Sequence replacements in a minibinder against a bacterial four-helix bundle protein

The target was a bacterial four-helix bundle protein: MFAFQRLKIYQLSKELVLYNYNLVKKFPREEKYALVQQMNRAAVSIPSNIAEGTSRRTNKDKAHFINISYGSLMELICQMEIALELNYITDNEFDKFSKLARNLSVKMSNFQKSIT

The starting binder had 86 residues: SDEERGRRYMEEIALLAEPLIADQPTPEGRRALRRARREALRALRETGFPFLALAIVVRAARRYGRPEGRPRLQALIRRLVRAFAQ

Here is the predicted structure of the unmutated complex.
Amino acid sequence: MFAFQRLKIYQLSKELVLYNYNLVKKFPREEKYALVQQMNRAAVSIPSNIAEGTSRRTNKDKAHFINISYGSLMELICQMEIALELNYITDNEFDKFSKLARNLSVKMSNFQKSIT
Amino acid sequence: SDEERGRRYMEEIALLAEPLIADQPTPEGRRALRRARREALRALRETGFPFLALAIVVRAARRYGRPEGRPRLQALIRRLVRAFAQ
């Protein structure tokens, strides 16, 4: 088991990725190479950049990749808000996503403070 | 190039906002939409993040727009999402 796999922010980001994949399954086919593709890219980038940060030697480099991961989380939040506006997800689905995203956001902020 | 893509996204956000501003029933709504356009373009320029810019405009359009305008807003959003994919 790699050290980053024990990080709470990595575990939560995986939950968010899986929930995103479940939600986008029902989006219209016309979105497959538009909104769905962009959301899947943003979602996977979150844990990928967390893992990348743990491989870096300096805390400055670690913080840089955590910041990139945070940007991807913000992008996905905006995309989910757009999906809600388009009626691709329900209010309940958006609320569940938002709770996961807020929890991850707080923990990423705390993690970044711990290494600066 | 990232610069050409950024300029295209800026143009797309500006073009999205024009019909939404024109459709506002009140001067307050039109001013709010113009402010949202400026904020969205600033956010896009600073972050390179097109969905943040889109969300800023959409939030203002929802707050100040009429419910019967929702299908048109959704159609404009879909067009912009397609443009972002290219």

All structures were predicted, and the effect of each replacement was inferred from a computed score for the interface, not measured.

(1) The first design applied S1G/E12Q/G69M to the starting binder, which served as the baseline. S1 lay in a loop, E12 in helix 1 and G69 in helix 4, and none made steady contact with the target. The design was inferior by the score and was not kept. The new residues also stayed off the target, but contacts shifted elsewhere: binder F51 traded target L35 for I82, and binder V58 and I77 lost target I82 and E85, respectively. Any effect was presumably indirect.

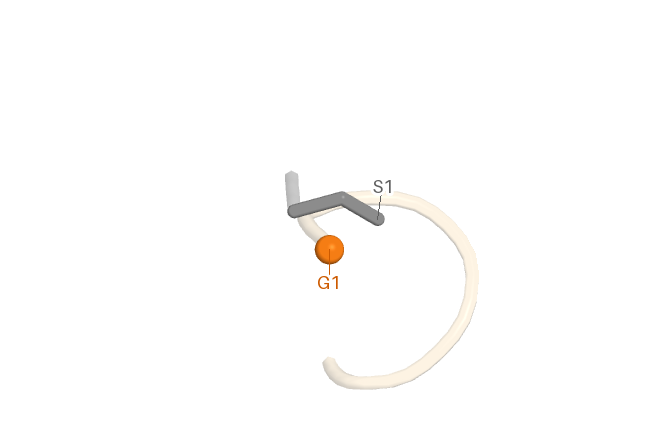
S1G, with the old binder laid onto the new pose and no target residue near enough to draw; close-ups show old side chains in gray, new ones in orange and target residues in blue. These views use one predicted model apiece and draw its polar contacts as dashes; only those that persist from model to model count as bonds in the text.

(2) E12Q was then made alone, removing a negative charge from a helix 1 position with no target partner. By the score, this design was inferior to the baseline. Q12 formed no steady contact, while binder V58 lost its packing against target I82, and binder R62 and I77 lost theirs against target E85. Nothing at position 12 itself explained the result.

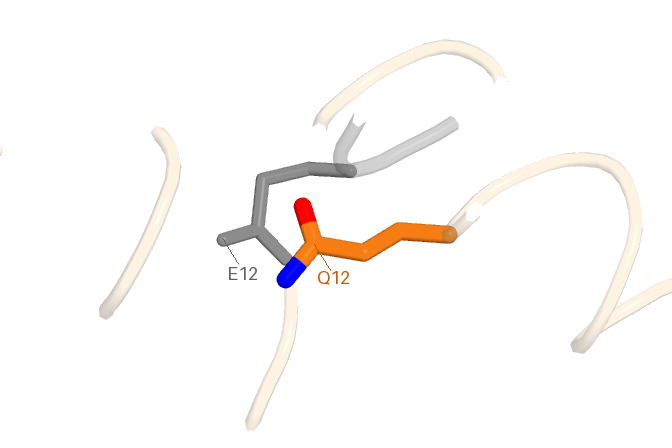
E12Q, with no target residue close enough to be drawn.

(3) L52V/V58I/R70I altered helices 3 and 4. In the baseline, L52 rested on target C78, V58 lay against target I82 and E85, and R70 only grazed target E85. The combination proved far inferior. V52 retained C78, but I58 touched only E85, and I70 had no lasting contact. Reshaping the aliphatic side chains of helix 3 may have spoiled their fit, although no single replacement could be blamed.

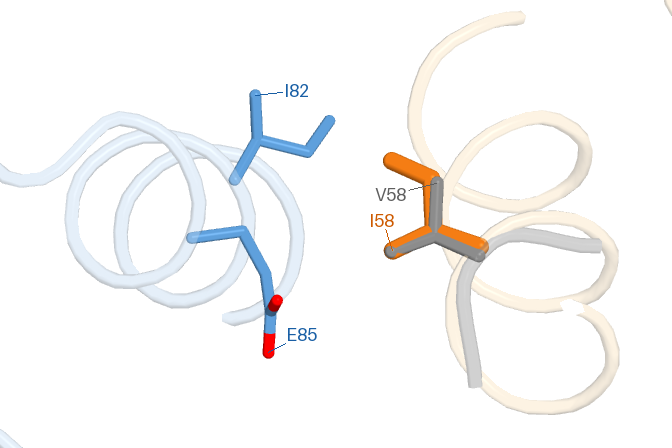
V58I beside target I82 and E85.

(4) R78Y replaced a helix 4 arginine that lay against target L86 and hydrogen-bonded to target Y88. The score placed this design far below the baseline. The tyrosine lost both partners and met target E30 instead, and binder V81 came away from target A34. Arginine probably suited the site because its flexible stem could cover a leucine while its polar tip reached a hydroxyl group, an arrangement the rigid ring did not reproduce.

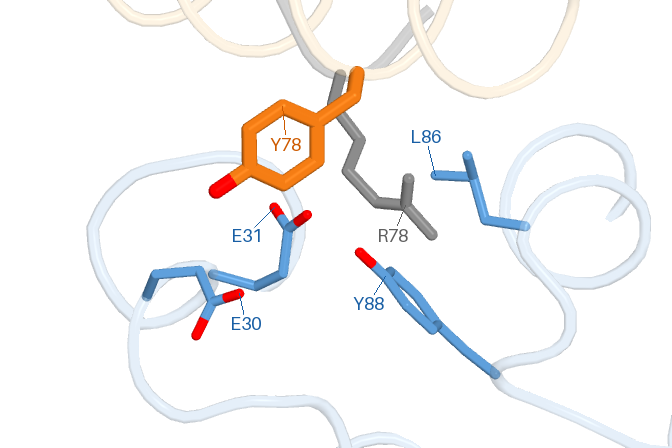
R78Y with target E30, E31, L86 and Y88.

(5) F49E changed a binder loop residue that made only glancing contact with target E75. The outcome was an inferior score. The new carboxylate sat close to that of E75, and binder V81 lost target A34. Repulsion between the two negative charges was the likely cause.

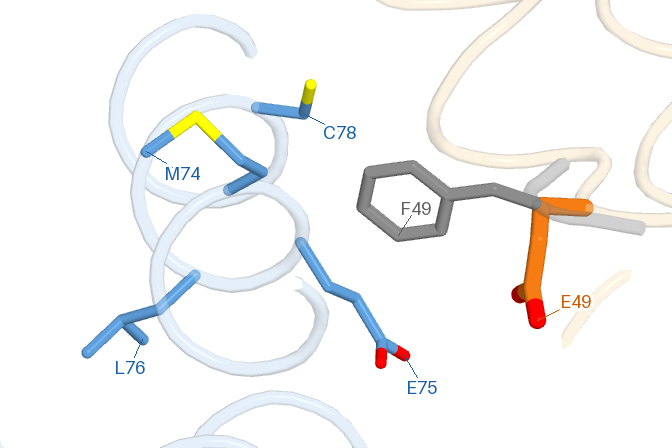
F49E with target M74, E75, L76 and C78.

(6) A85L enlarged an alanine at the end of helix 4 that sat against target A34. This design was inferior by a wide margin. The leucine reached target Q38 as well as A34, but binder F51, V58 and V81 lost target L35, I82 and A34, respectively. Other contacts appeared, including a hydrogen bond from binder R82 to the backbone of target E30, yet the added bulk seemed to have displaced more useful packing than it supplied.

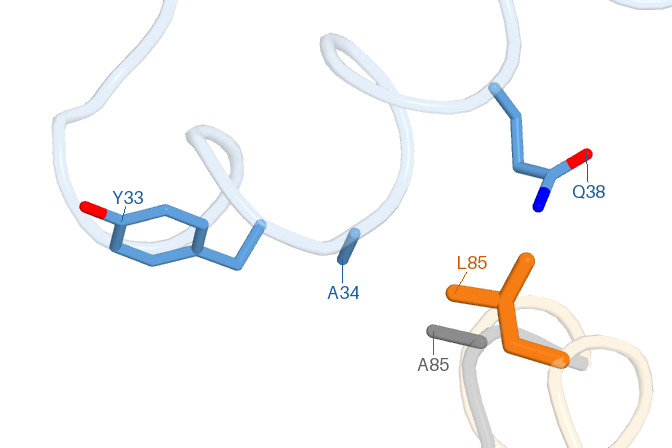
A85L with target Y33, A34 and Q38.

(7) F49Y/R78M/R82A changed the loop residue near target E75 and two helix 4 arginines. R78 had engaged target L86 and Y88, and R82 had formed a salt bridge with target E31. The score rated the design far inferior. Y49 settled against target G71 and M78 still covered L86, but the hydrogen bond to Y88 and the salt bridge were gone. Losing these polar links plausibly outweighed the new loop contact, though their separate costs were not resolved.

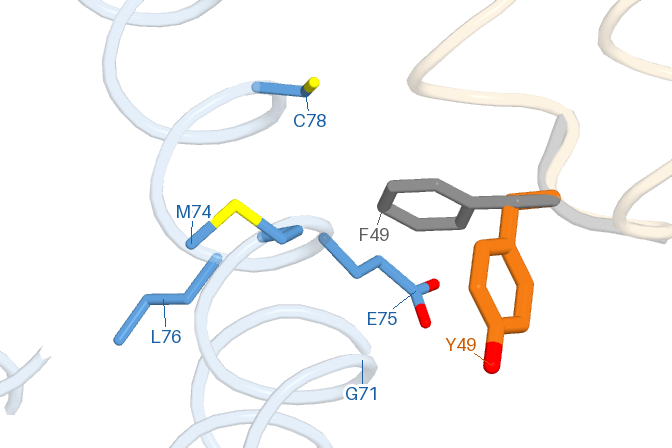
F49Y with target G71, M74, E75, L76 and C78.

(8) F49Y/F51L/V58A combined the same loop replacement with two smaller side chains in helix 3. F49 had brushed target E75, F51 had spanned target L35, Q38 and Q79, and V58 had touched target I82 and E85. The result was far inferior to the baseline. Y49 packed against target E75 and C78 and hydrogen-bonded to Q79, but L51 reached only I82 and A58 only E85. Binder V81 and A85 both lost target A34. Reduced hydrophobic volume in helix 3 probably cost more than the tyrosine returned.

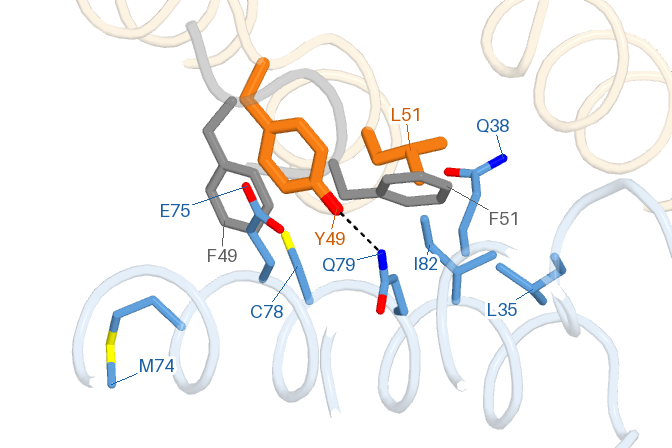
F51L and F49Y with target L35, Q38, M74, E75, C78, Q79 and I82.

(9) F51D changed only the helix 3 ring that lay across target L35, Q38 and Q79. By the score, the design was markedly inferior. The aspartate touched and hydrogen-bonded to Q79 but reached neither L35 nor Q38, and binder V58 and I77 each lost a partner. One hydrogen bond apparently could not replace a broad nonpolar surface, particularly when it brought a charge that would be costly to bury.

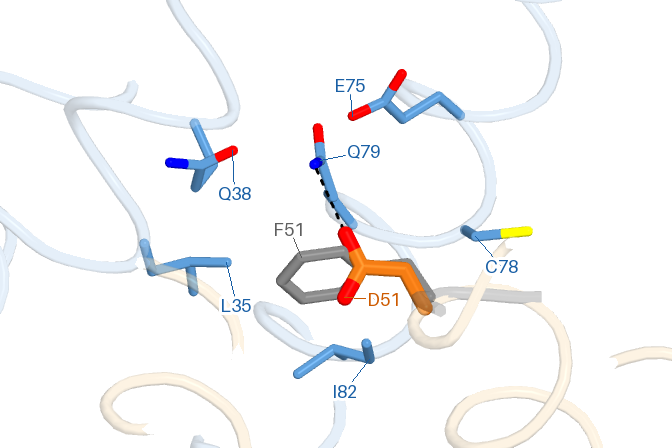
F51D with target L35, Q38, E75, C78, Q79 and I82.

(10) L54Y/R62Y/R82S involved two positions in helix 3 and one in helix 4. L54 had rested on target I82, while R62 and R82 had formed salt bridges with target E85 and E31, respectively. The design scored as far inferior. It could not be placed reliably on the target, so its contacts were unknown. Removal of both salt bridges and crowding at I82 were possible causes.

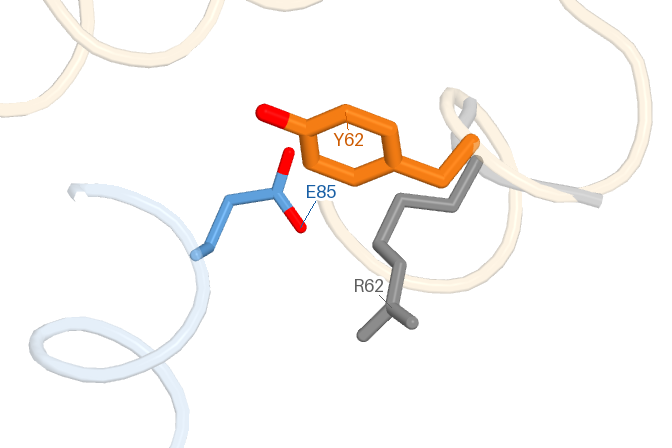
R62Y near target E85, with the variant laid onto the earlier design's pose.

(11) Q74E replaced a helix 4 glutamine that hydrogen-bonded to the backbone of target E85 and lay against target L86. A far inferior score followed. The glutamate kept L86 but lost the hydrogen bond, and binder V58 and I77 lost target I82 and E85, respectively. Although similar in shape to glutamine, glutamate cannot donate a hydrogen bond to a backbone carbonyl. That difference, with added negative charge near an acidic surface, probably accounted for the drop.

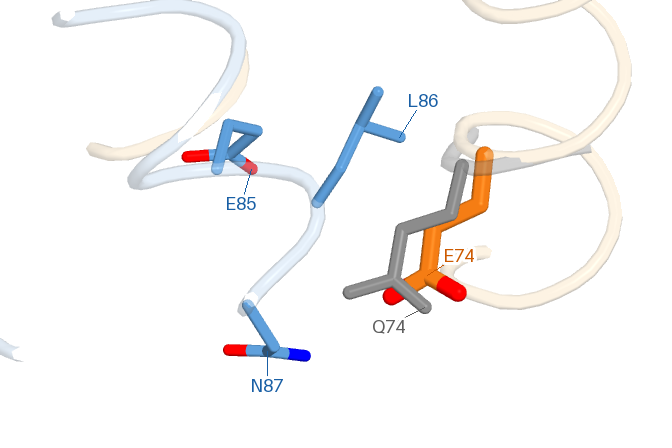
Q74E with target E85, L86 and N87.

(12) F84Y added a hydroxyl group to a helix 4 ring that scarcely reached target Q38. Relative to the baseline, the design was far inferior. Y84 remained just as marginal, while binder R62 and I77 lost their packing against target E85 and binder V81 lost target A34. The local contacts did not explain so large an effect.

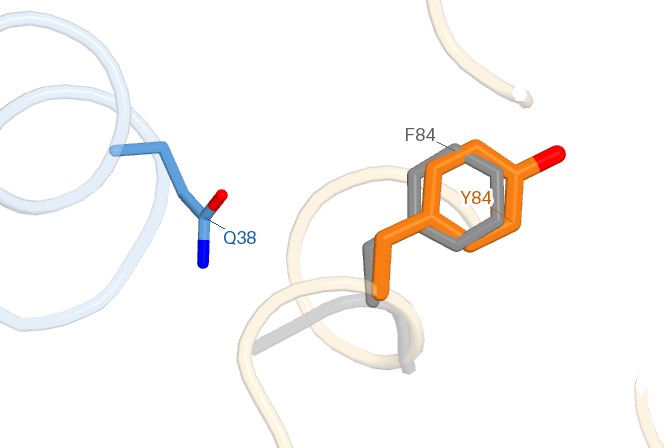
F84Y beside target Q38.

(13) L52P/R62K/A85V changed the helix 3 residues that covered target C78 and paired with target E85, together with the helix 4 alanine against target A34. The score ranked this design as inferior. P52 still touched C78, K62 preserved the salt bridge, and V85 contacted target Q38 as well as A34. With no contact lost, the cause was unclear, although extra bulk at binder position 85 would be consistent with design 6.

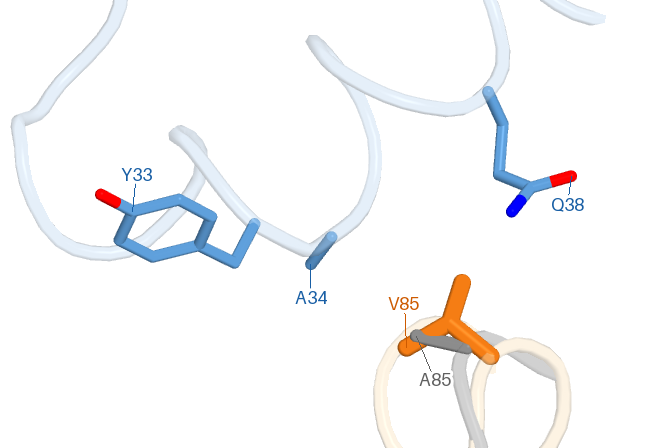
A85V with target Y33, A34 and Q38.

(14) R70Y/V81W/A85T lay entirely within helix 4. R70 had skimmed target E85, V81 had fitted against target A34 and L35, and A85 had shared A34. This set was far inferior by the score, and the prediction gave no dependable arrangement of the complex. Tryptophan may have been too large for the site that valine occupied, but its effect was not separated from those of the other replacements.

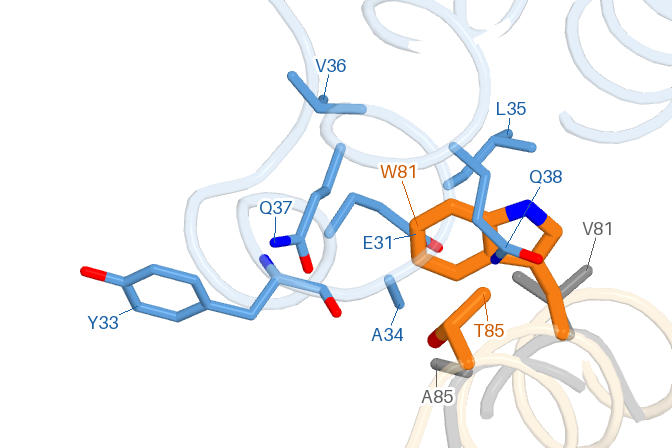
V81W and A85T, with the variant laid onto the earlier design's pose, beside target E31, Y33, A34, L35, V36, Q37 and Q38.

(15) F49D/I56L/I77V altered the loop residue bordering target E75, a helix 3 residue without a target partner, and a helix 4 isoleucine that touched target E85 and L86. The design came out inferior. D49 put a negative charge near E75, L56 stayed off the target, and V77 retained only L86. Among other shifts, binder F51 lost target Q79. The parallel with design 5 suggested that charge repulsion contributed.

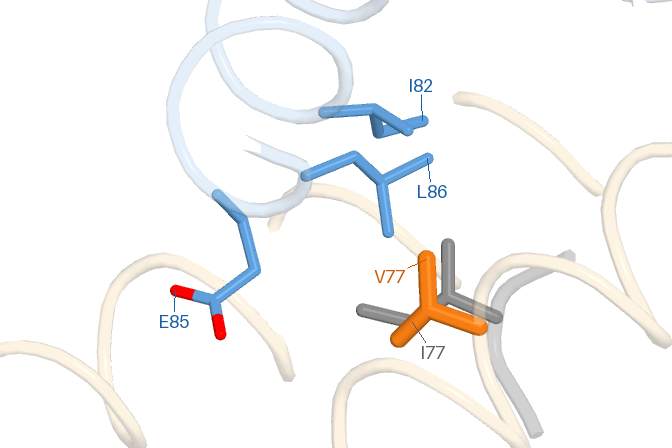
I77V with target I82, E85 and L86.

(16) L52R/Q74E/F84W replaced the helix 3 leucine on target C78, the helix 4 glutamine bonded to the backbone of target E85, and the helix 4 ring near target Q38. Its score was inferior to that of the baseline. R52 kept C78 and W84 remained peripheral. E74 again lacked the backbone hydrogen bond, but binder R70 now made one to target E85. This bond, or the positive charge of R52, may explain why the penalty was smaller than for Q74E alone.

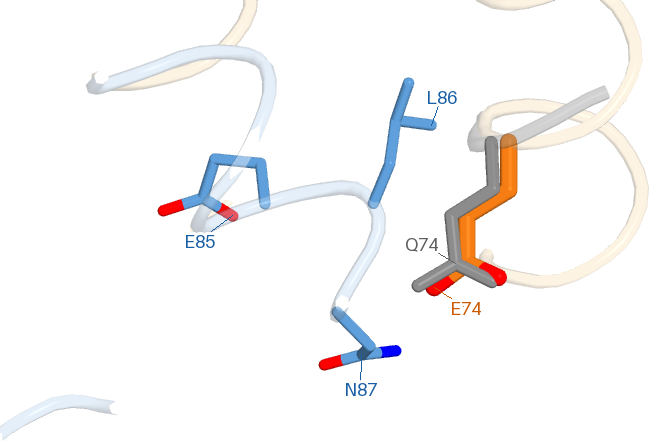
Q74E in this design, with target E85, L86 and N87.

(17) E18D/F49L/V81I spanned helix 1, the loop and helix 4. E18 had no steady target contact, F49 lightly touched target E75, and V81 sat against target A34 and L35. The design was superior by the score and became the baseline, with all three replacements carried forward. D18 stayed off the target, L49 and binder F51 now packed against E75, and I81 kept A34 and L35, although binder I77 lost target E85. Leucine may have fitted the aliphatic stem of E75 without the repulsion seen with acidic residues, and the extra carbon of isoleucine may have filled its site more fully. None of the three was tested alone.

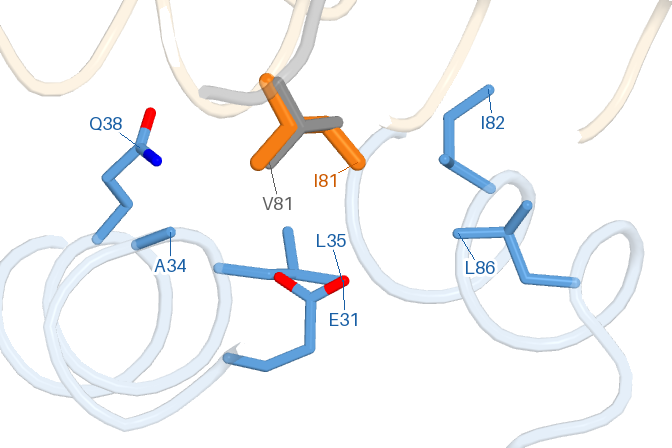
V81I with target E31, A34, L35, Q38, I82 and L86.

(18) P19E, made on the new baseline, replaced a helix 1 proline that had no lasting contact with the target. The score favored this design as superior, and it became the baseline in turn. E19 did not engage the target either, but binder L49 gained target G71, and the backbone of binder L52 formed a hydrogen bond to target E75. Because proline interrupts helical hydrogen bonding, its removal may have regularized helix 1 and indirectly adjusted the start of helix 3.

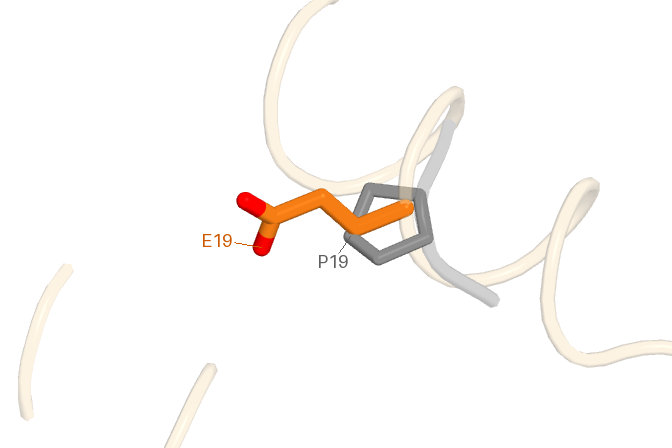
P19E, with no target residue close enough to be drawn.

(19) F51N/Q74I/R82K changed one residue in helix 3 and two in helix 4. In the baseline, F51 contacted target L35, Q38, E75 and Q79, and its backbone hydrogen-bonded to E75. Q74 engaged target L86 and the backbone of target E85, while R82 paired with target E31 and touched target A34. The design was far inferior and was not kept. No reliable binding orientation was predicted. Loss of the aromatic ring and of the glutamine's hydrogen bond would fit designs 9 and 11, but the individual contributions could not be distinguished.

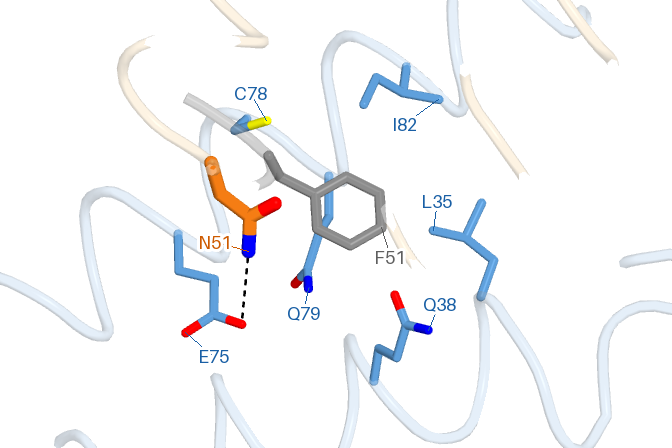
F51N with target L35, Q38, E75, C78, Q79 and I82.

The best design overall was design 18, which carried E18D/P19E/F49L/V81I. It was far superior to the starting binder by the score, and its interface was predicted with confidence. Its sequence was: SDEERGRRYMEEIALLADELIADQPTPEGRRALRRARREALRALRETGLPFLALAIVVRAARRYGRPEGRPRLQALIRRLIRAFAQ

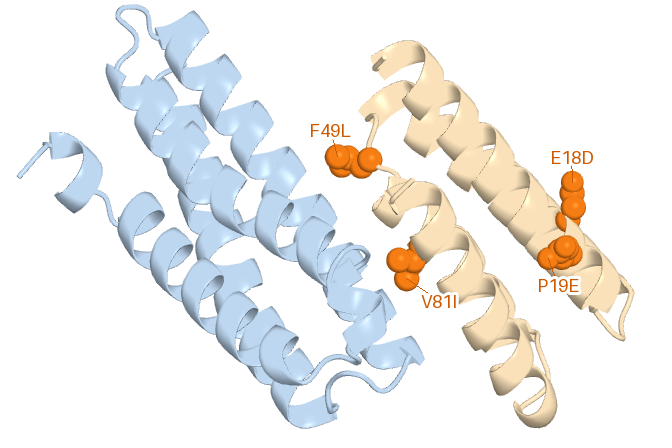
The whole final complex, with the target in pale blue, the binder in pale orange and the side chains that differ from the start as orange spheres.

The predictions favored a nonpolar face built from binder helices 3 and 4. In helix 3, aromatic F51 covered target L35, Q38, E75 and Q79, L52 and A55 met target C78, and L54 and V58 met target I82. In helix 4, I77 lay against target L86, a medium-sized branched residue at position 81 fitted target A34 and L35, and alanine was preferred to leucine at position 85. Leucine at loop position 49 and isoleucine at position 81 were supported only as part of a combined change.

Around this face, the predictions favored positive charges and hydrogen-bond donors that complemented the acidic target. Binder R59, R62 and R82 paired with target E81, E85 and E31, respectively, although none of these arginines was replaced alone. Binder R78 bonded to target Y88, binder Q74 to the backbone of target E85, and the binder backbone at positions 51 and 52 to target E75.

The changes to avoid, by the score, were acidic residues at binder positions 49, 51 and 74, loss of the ring at 51, tyrosine at 78 or 84, and added bulk at 85. Extra contacts did not by themselves improve predicted binding, and positions away from the target also mattered: in helix 1, glutamate was preferred to glutamine at position 12 and to proline at position 19.